Designing an antibody Fv against a Pseudomonas PilZ domain-containing protein

Target sequence: MSEHRKSFRIKITHDSFGECLGETRNLSPTGVYVQHPRLASLPKGAVVYGQVQDLPTGAPRVRMEVVTVDAEGIGLRYL

Starting Fv: VH: QVQLVQSGAEVKKPGASVKVSCKAFGYTSTHSAIHWVRQAPGQGLEWVGWILIKNGNTNYAQKFQGRVTMTRDTSISTAYMELSRLRSDDTAVYYCARDNSLTQSLEIWGQGTMVTVSS VL: DIQMTQSPSSVSASVGDRVTIACRASESVSFFLNWYQQRPGKAPQLLIYAADNLQSGVPSRFSGSGSGTDFTLTINSLQPEDFATYYCQQNRKLPFTFGGGTKLEIK

In silico complex, binder last:
């Protein structure tokens, strides 16, 4: 049943808290779930920037929109 | 050089409330949170909750939900924790600590406030 | 709540020794693990954040390792000022629980 999905450290940027490290889940071509409870303070529709931290070649800073919020984190779609 | 200075020790009877203040001096960031952590005599550290400085949003550990209120007054760089319906097992040193917003590690700690609850 | 278990609860060692302190989480905390030092009568001080990052101003003899559920704090050449109690803390899920502490005594 389960394949262990690879997760990454991701830096999420928003004016309400500045920067917050989270952990990616369900990374896909259209979006990502990012876990950290500080992120749960964001409303649906908020725009954030995300940048994966664990890649040796670096990663782009990606603009995203909050589409879901729960107690553990946020679901984001790429903009 | 940021420093957190807390209000002085309190002695309370069971059933009372206490409000502890935590004033920041030096450079202060509006993106950090203030956490409250307590330590009963001879015991370890226990996380009580946090308040985000910028917007005032809070989260409390479930065991304190309904008895604790965290607030802040950004005009005087001060955070507060109020704990109500005190009981003897609330006797502890209460620390405030400012986190690093990126990591939520507790970088800067106040000196602690002893709250003693006795009949 | 995520339970954080430290071992040993206390340890005695000599100046110059290498000391390791373990911290185990009841479920994965990924890299969201911090270490604090608390000297007697003082507030805690941050040593290590995000499992293995040394806080600014902390001597390089301190190091952290691990991920997931098992973490270690290492002091490589114990100094007299390292007499203190050490706490781990997870910050992956609320409430941000601490371990029970490890008291380090210098022989």
């Amino acid at each position: 049943m389960s394949e262990h999905r690879k997760s990454f450290r991701i830096k999420i940027t928003h004016d309400s808290f500045g920067e917050c490290l989270g952990e990616t889940r369900n990374l896909s071509p259209t979006g990502v779930y990012v876990q950290h409870p500080r992120l749960a303070s964001l409303p649906k529709g908020a725009v954030v920037y995300g940048q994966v931290q664990d890649l040796p070649t670096g990663a782009p800073r990606v603009r995203m929109e909050v589409v879901t919020v729960d107690a553990e984190g946020i679901g984001l779609r790429y903009l | 050089q940021v420093q957190l200075v807390q209000s002085g020790a309190e002695v309370k009877k069971p059933g009372a409330s206490v409000k502890v203040s935590c004033k920041a001096f030096g450079y202060t960031s509006t993106h950090s949170a203030i956490h409250w952590v307590r330590q009963a005599p001879g015991q370890g550290l226990e996380w009580v909750g946090w308040i985000l400085i910028k917007n005032g949003n809070t989260n409390y550990a479930q065991k304190f939900q309904g008895r604790v209120t965290m607030t802040r007054d950004t005009s005087i760089s001060t955070a507060y924790m109020e704990l109500s319906r005190l009981r003897s097992d609330d006797t502890a040193v209460y620390y405030c600590a400012r986190d690093n917003s990126l990591t939520q590690s507790l970088e800067i700690w106040g000196q602690g406030t002893m709250v003693t609850v006795s009949s | 709540d995520i339970q954080m278990t430290q071992s040993p609860s206390s340890v005695s060692a000599s100046v110059g020794d290498r000391v390791t302190i373990a911290c185990r989480a009841s479920e994965s905390v990924s890299f969201f693990l911090n270490w604090y030092q608390q000297r007697p009568g003082k507030a805690p001080q941050l040593l290590i954040y995000a499992a293995d990052n040394l806080q600014s101003g902390v001597p390089s003899r301190f190091s952290g390792s691990g991920s997931g559920t098992d973490f270690t704090l290492t002091i490589n050449s114990l100094q007299p000022e390292d007499f203190a109690t050490y706490y781990c803390q997870q910050n992956r899920k609320l409430p941000f629980t601490f371990g029970g502490g490890t008291k380090l005594e210098i022989k």

The site spans target strands carrying Arg9, Lys11 and Phe17 to Glu23, and a neighbouring stretch from Gln35 and His36 to the helical Pro37 and Arg38. Antibody residues carry the prefix H: (heavy) or L: (light) and are numbered sequentially along each chain; unprefixed residues are the target's. All structures and binding changes here are computed predictions, not laboratory measurements. Each trial mutates the parent sequence, meaning the best design so far.

1. L:Arg92 in CDR-L3 forms a salt bridge with Glu23, hydrogen-bonds to Gln35 and sits near the like-charged Arg25. Does mutating L:Arg92 to Pro do anything to binding? Result: Yes, it is predicted to weaken it. Proline only grazes Gln35, His36 and Pro37. Some contacts form elsewhere, but H:Lys54 loses its salt bridge with Asp15, and H:Leu102 its packing against Cys20 and Leu21. Proline's constrained backbone may shift how the Fv sits.

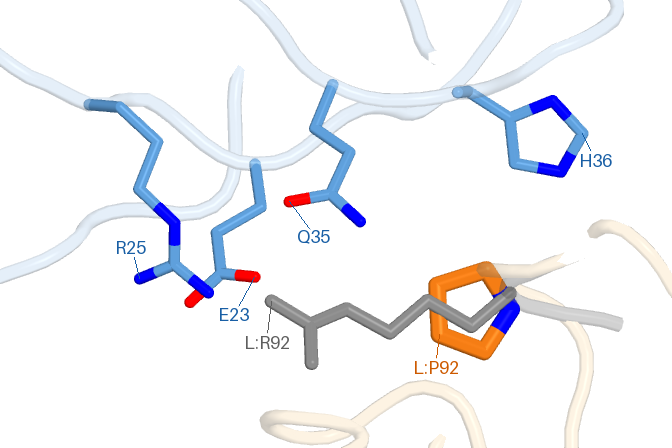
L:Arg92 to Pro, with the old side chain in gray, the new one in orange and target residues Glu23, Arg25, Gln35 and His36 in blue. In every panel, a dashed line is a polar contact in that particular model; a bond that most other predictions lack is treated as absent in the text.

2. L:Leu94 in CDR-L3 rests against Pro37. Is the Fv a worse binder than the parent sequence after L:Leu94 to His? Result: Yes, it is predicted to bind far worse. No reliable pose emerges, so the new contacts are unknown. A polar ring may be a poor partner for proline's nonpolar surface.

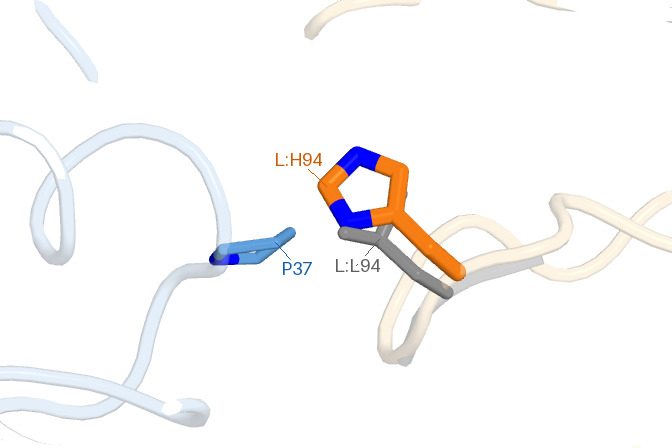
L:Leu94 to His beside target Pro37.

3. H:Gln104 in CDR-H3 hydrogen-bonds to His36 and lies against both His36 and Arg38. Which way does H:Gln104 to His shift affinity? Result: Downward; predicted affinity drops sharply. Histidine hydrogen-bonds to both residues and also touches Cys20, but H:Leu102 loses its backbone hydrogen bond with Glu19. The rigid ring may crowd the loop away from the target strand.

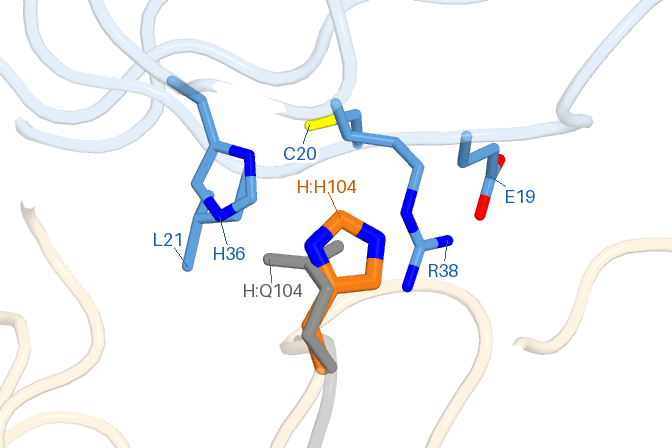
H:Gln104 to His with target Glu19, Cys20, Leu21, His36 and Arg38.

4. H:Ala33 in CDR-H1 just brushes Arg38. Does H:Ala33 to Tyr affect binding at all? Result: Yes, it is predicted to weaken it greatly. The complex cannot be modelled with confidence. Possibly there is no room for a large ring so close to Arg38.

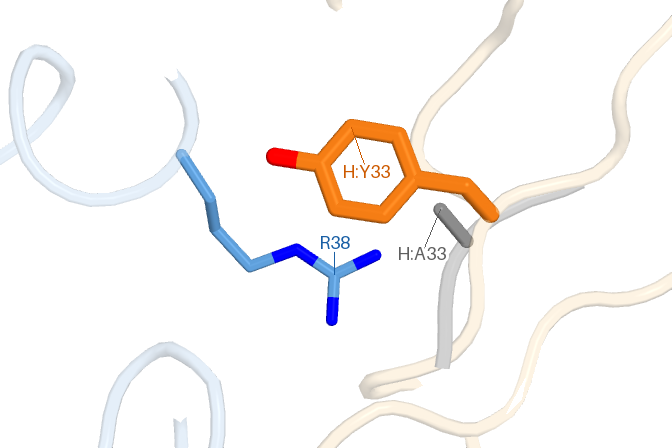
H:Ala33 to Tyr beside target Arg38.

5. L:Phe96 in CDR-L3 packs against Pro37. Does L:Phe96 to Met make a worse binder? Result: Yes, predicted binding is far worse. Methionine keeps no consistent contact with the target, and the backbone of L:Asn91 loses its hydrogen bond to His36. A flat ring probably supports Pro37 better than a flexible chain does.

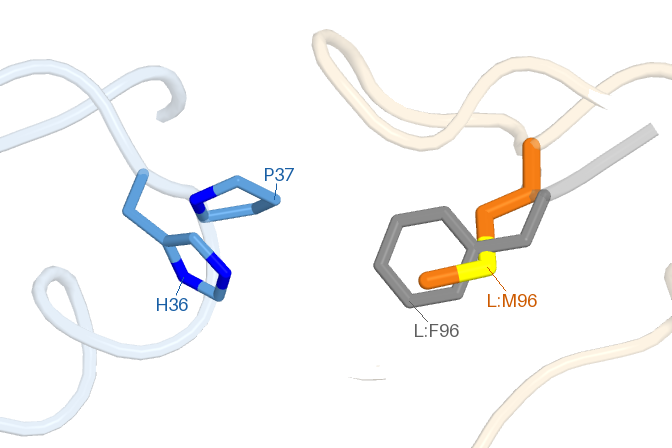
L:Phe96 to Met with target His36 and Pro37.

6. H:Asn57 in CDR-H2 scarcely reaches Ser41, while H:Ser101 in CDR-H3 hydrogen-bonds to the backbone of Phe17 and Glu19. In which direction do H:Asn57 to Tyr and H:Ser101 to Trp together move affinity? Result: Downward; a large drop is predicted. Tyrosine lies against Ala40 and Ser41, and tryptophan against Glu19, with its backbone hydrogen-bonding to Arg38. Losing serine's bonds to the strand may outweigh the added packing, but neither mutation is tested alone.

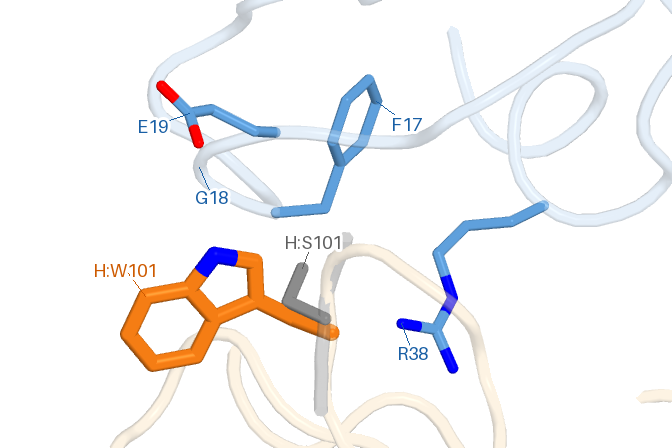
H:Ser101 to Trp with target Phe17, Gly18, Glu19 and Arg38.

7. H:Gln104 still contacts His36 and Arg38, hydrogen-bonding to the former. Does H:Gln104 to Ala do anything to binding? Result: Yes, it is predicted to strengthen it, and this variant becomes the parent sequence. Alanine makes little contact with either residue. H:Ser101 now packs against Arg38 and L:Arg92 against Gln35, while H:Leu52 leaves Arg38 and L:Asn91 loses its backbone bond to His36. Given the histidine result, a small side chain probably lets the surrounding loops settle more comfortably.

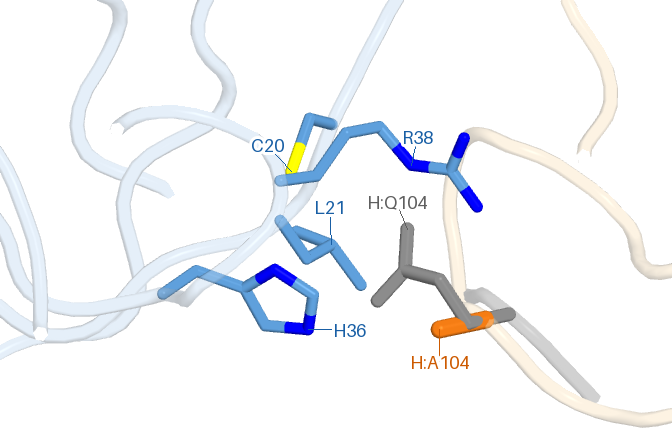
H:Gln104 to Ala with target Cys20, Leu21, His36 and Arg38.

8. H:Leu102 in CDR-H3 nestles among Lys11, Glu19, Cys20 and Leu21, pairing backbone to backbone with Glu19 and Leu21. Is the Fv a worse binder after H:Leu102 to Asp? Result: Yes, it is expected to bind far worse. Aspartate keeps the backbone pairing and gains a salt bridge with Lys11, but it sits near the negative Glu19 and no longer packs against Leu21. Charge repulsion and lost hydrophobic contact likely cost more than the bridge returns.

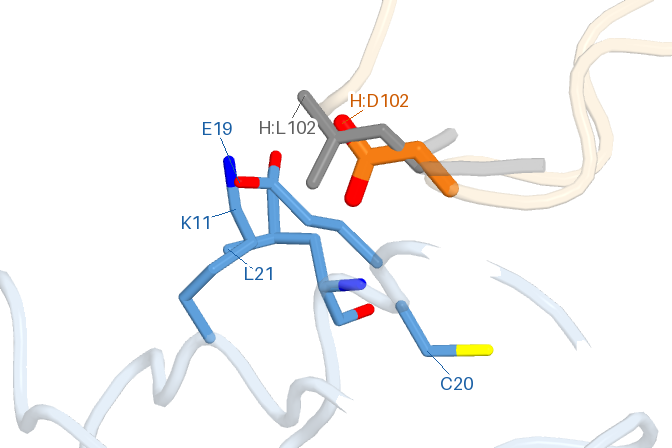
H:Leu102 to Asp with target Lys11, Glu19, Cys20 and Leu21.

9. H:Asp99 in CDR-H3 forms a salt bridge with Arg38, and L:Asn91 in CDR-L3 lightly touches His36. Which way do H:Asp99 to Ser and L:Asn91 to Gln shift affinity? Result: Downward; predicted affinity falls steeply. The variant has no dependable pose. Removing the charge partner of Arg38 is a plausible cause, though the two mutations cannot be separated.

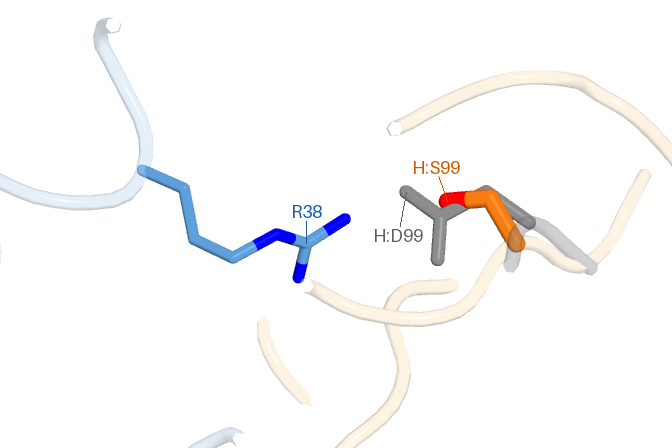
H:Asp99 to Ser beside target Arg38, with the variant overlaid on the parent's pose.

10. H:His31 in CDR-H1 hydrogen-bonds to the backbone of Asp15 and lies against Phe17 and Gly18. Does H:His31 to Asn change binding at all? Result: Not really; it is predicted to be about neutral, and the parent sequence stays. Asparagine keeps only the Phe17 contact, which suggests that histidine's other contacts contribute little.

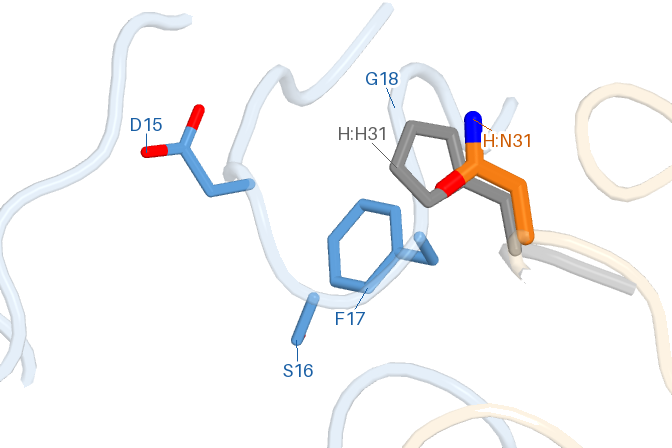
H:His31 to Asn with target Asp15, Ser16, Phe17 and Gly18.

11. L:Phe31 in CDR-L1 leans on Arg9. Does L:Phe31 to Tyr leave a worse binder than the parent sequence? Result: Yes, modelled binding is far worse. Tyrosine finds no lasting target contact, and L:Arg92 loses its hydrogen bond to Gln35. The added hydroxyl may not fit where the ring sat.

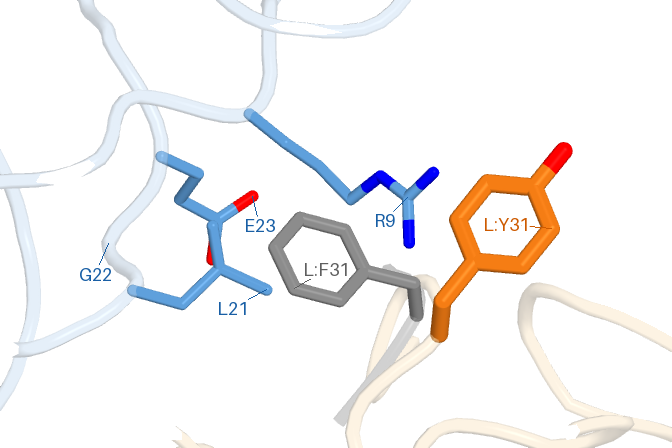
L:Phe31 to Tyr with target Arg9, Leu21, Gly22 and Glu23.

12. H:Ser101 hydrogen-bonds to the backbone of Phe17 and Glu19 and also contacts Arg38, while L:Phe31 rests on Arg9. Where does affinity go with H:Ser101 to Val plus L:Phe31 to Tyr? Result: Downward; a large loss is predicted. No trustworthy pose is found. Valine lacks serine's hydroxyl, but the tyrosine mutation is very damaging alone, so valine's share is unknown.

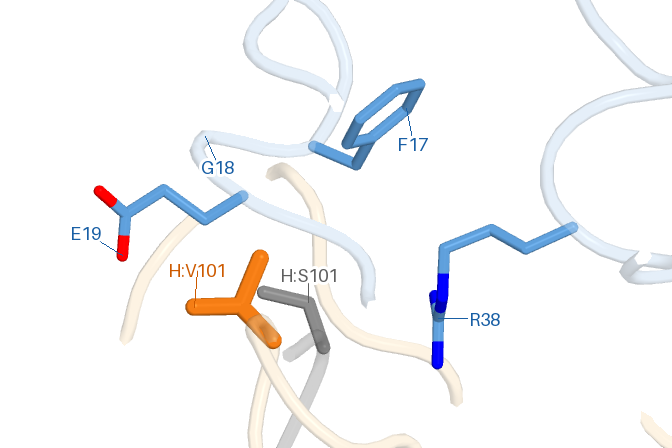
H:Ser101 to Val with target Phe17, Gly18, Glu19 and Arg38, overlaid on the parent's pose.

13. L:Phe32 in CDR-L1 covers Gly22, Glu23 and His36. Does L:Phe32 to Arg have any effect on binding? Result: Yes, it is predicted to weaken it greatly. Arginine trades that packing for hydrogen bonds to Gln35 and the backbone of Leu21, and H:Ser101 loses its hold on Arg38. The shallow surface over a glycine probably suits an aromatic ring better than a long, charged chain.

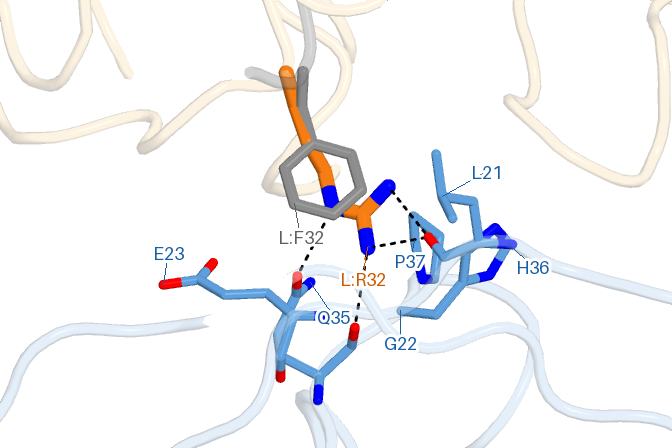
L:Phe32 to Arg with target Leu21, Gly22, Glu23, Gln35, His36 and Pro37.

14. H:Leu102 touches Lys11 and pairs with the strand from Glu19 to Leu21, while L:Asn91 skims His36. Is the Fv a worse binder after H:Leu102 to Asp with L:Asn91 to Phe? Result: Yes, it is predicted to bind far worse. Its placement on the target is uncertain. The aspartate could account for the loss, as in trial 8, and phenylalanine does not rescue it.

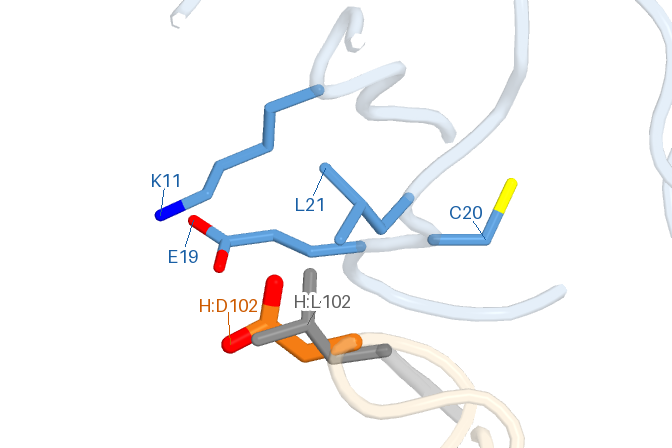
H:Leu102 to Asp among target Lys11, Glu19, Cys20 and Leu21.

15. L:Ala50 in CDR-L2 hardly reaches Arg9, while L:Arg92 forms a salt bridge with Glu23 and both packs against and hydrogen-bonds to Gln35. Which way do L:Ala50 to Gln and L:Arg92 to Leu shift affinity? Result: Upward; predicted affinity rises greatly, and both mutations enter the parent sequence. Glutamine hydrogen-bonds to Arg9 and lies against Leu21, and leucine keeps the packing against Gln35. L:Ser30 and L:Phe32 gain packing against Glu23 and Leu21 respectively, and L:Asn91 regains its backbone bond to His36. Glutamine's longer reach and a closer light-chain fit may outweigh the lost salt bridge, but neither mutation can be credited alone.

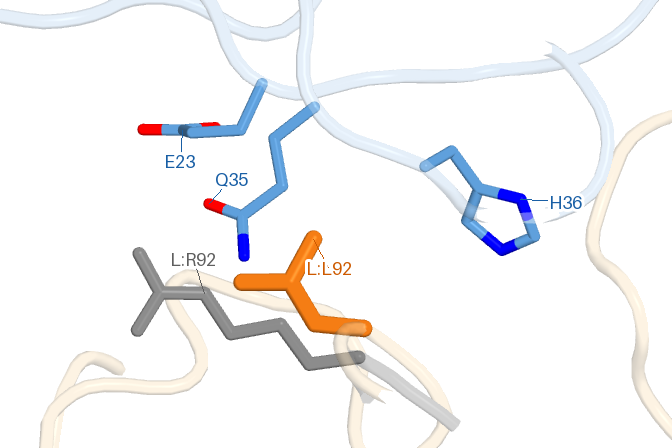
L:Arg92 to Leu with target Glu23, Gln35 and His36.

The best design overall carries H:Gln104 to Ala, L:Ala50 to Gln and L:Arg92 to Leu. Its interface is modelled with confidence, and it is predicted to bind far better than the starting Fv.

Final Fv: VH: QVQLVQSGAEVKKPGASVKVSCKAFGYTSTHSAIHWVRQAPGQGLEWVGWILIKNGNTNYAQKFQGRVTMTRDTSISTAYMELSRLRSDDTAVYYCARDNSLTASLEIWGQGTMVTVSS VL: DIQMTQSPSSVSASVGDRVTIACRASESVSFFLNWYQQRPGKAPQLLIYQADNLQSGVPSRFSGSGSGTDFTLTINSLQPEDFATYYCQQNLKLPFTFGGGTKLEIK

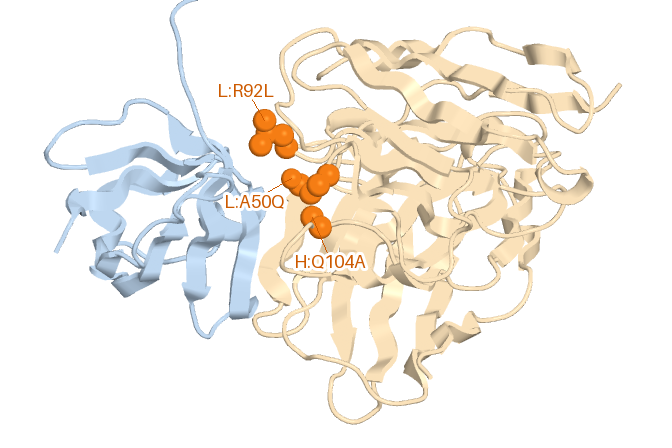
The whole final complex, with the target in pale blue, the Fv in pale orange and side chains that differ from the start as orange spheres.

What does this target want from a binder? The predictions favor a CDR-H3 that pairs with the strand from Phe17 to Leu21, using hydrophobic H:Leu102 and probably the small hydroxyl side chain of H:Ser101. They also favor a small residue such as H:Ala104, with acidic H:Asp99 likely anchoring Arg38. H:His31 appears more tolerant of change.

On the light chain, they favor nonpolar packing: L:Phe31 on Arg9, L:Phe32 over Gly22 and His36, and L:Leu94 and L:Phe96 on Pro37. Polar L:Gln50 and nonpolar L:Leu92 are favored as a pair.

They argue against rings in place of H:Ala33 or H:Ala104, proline in place of L:Leu92, and polar or charged replacements for the hydrophobic contacts, even when those add hydrogen bonds or a salt bridge.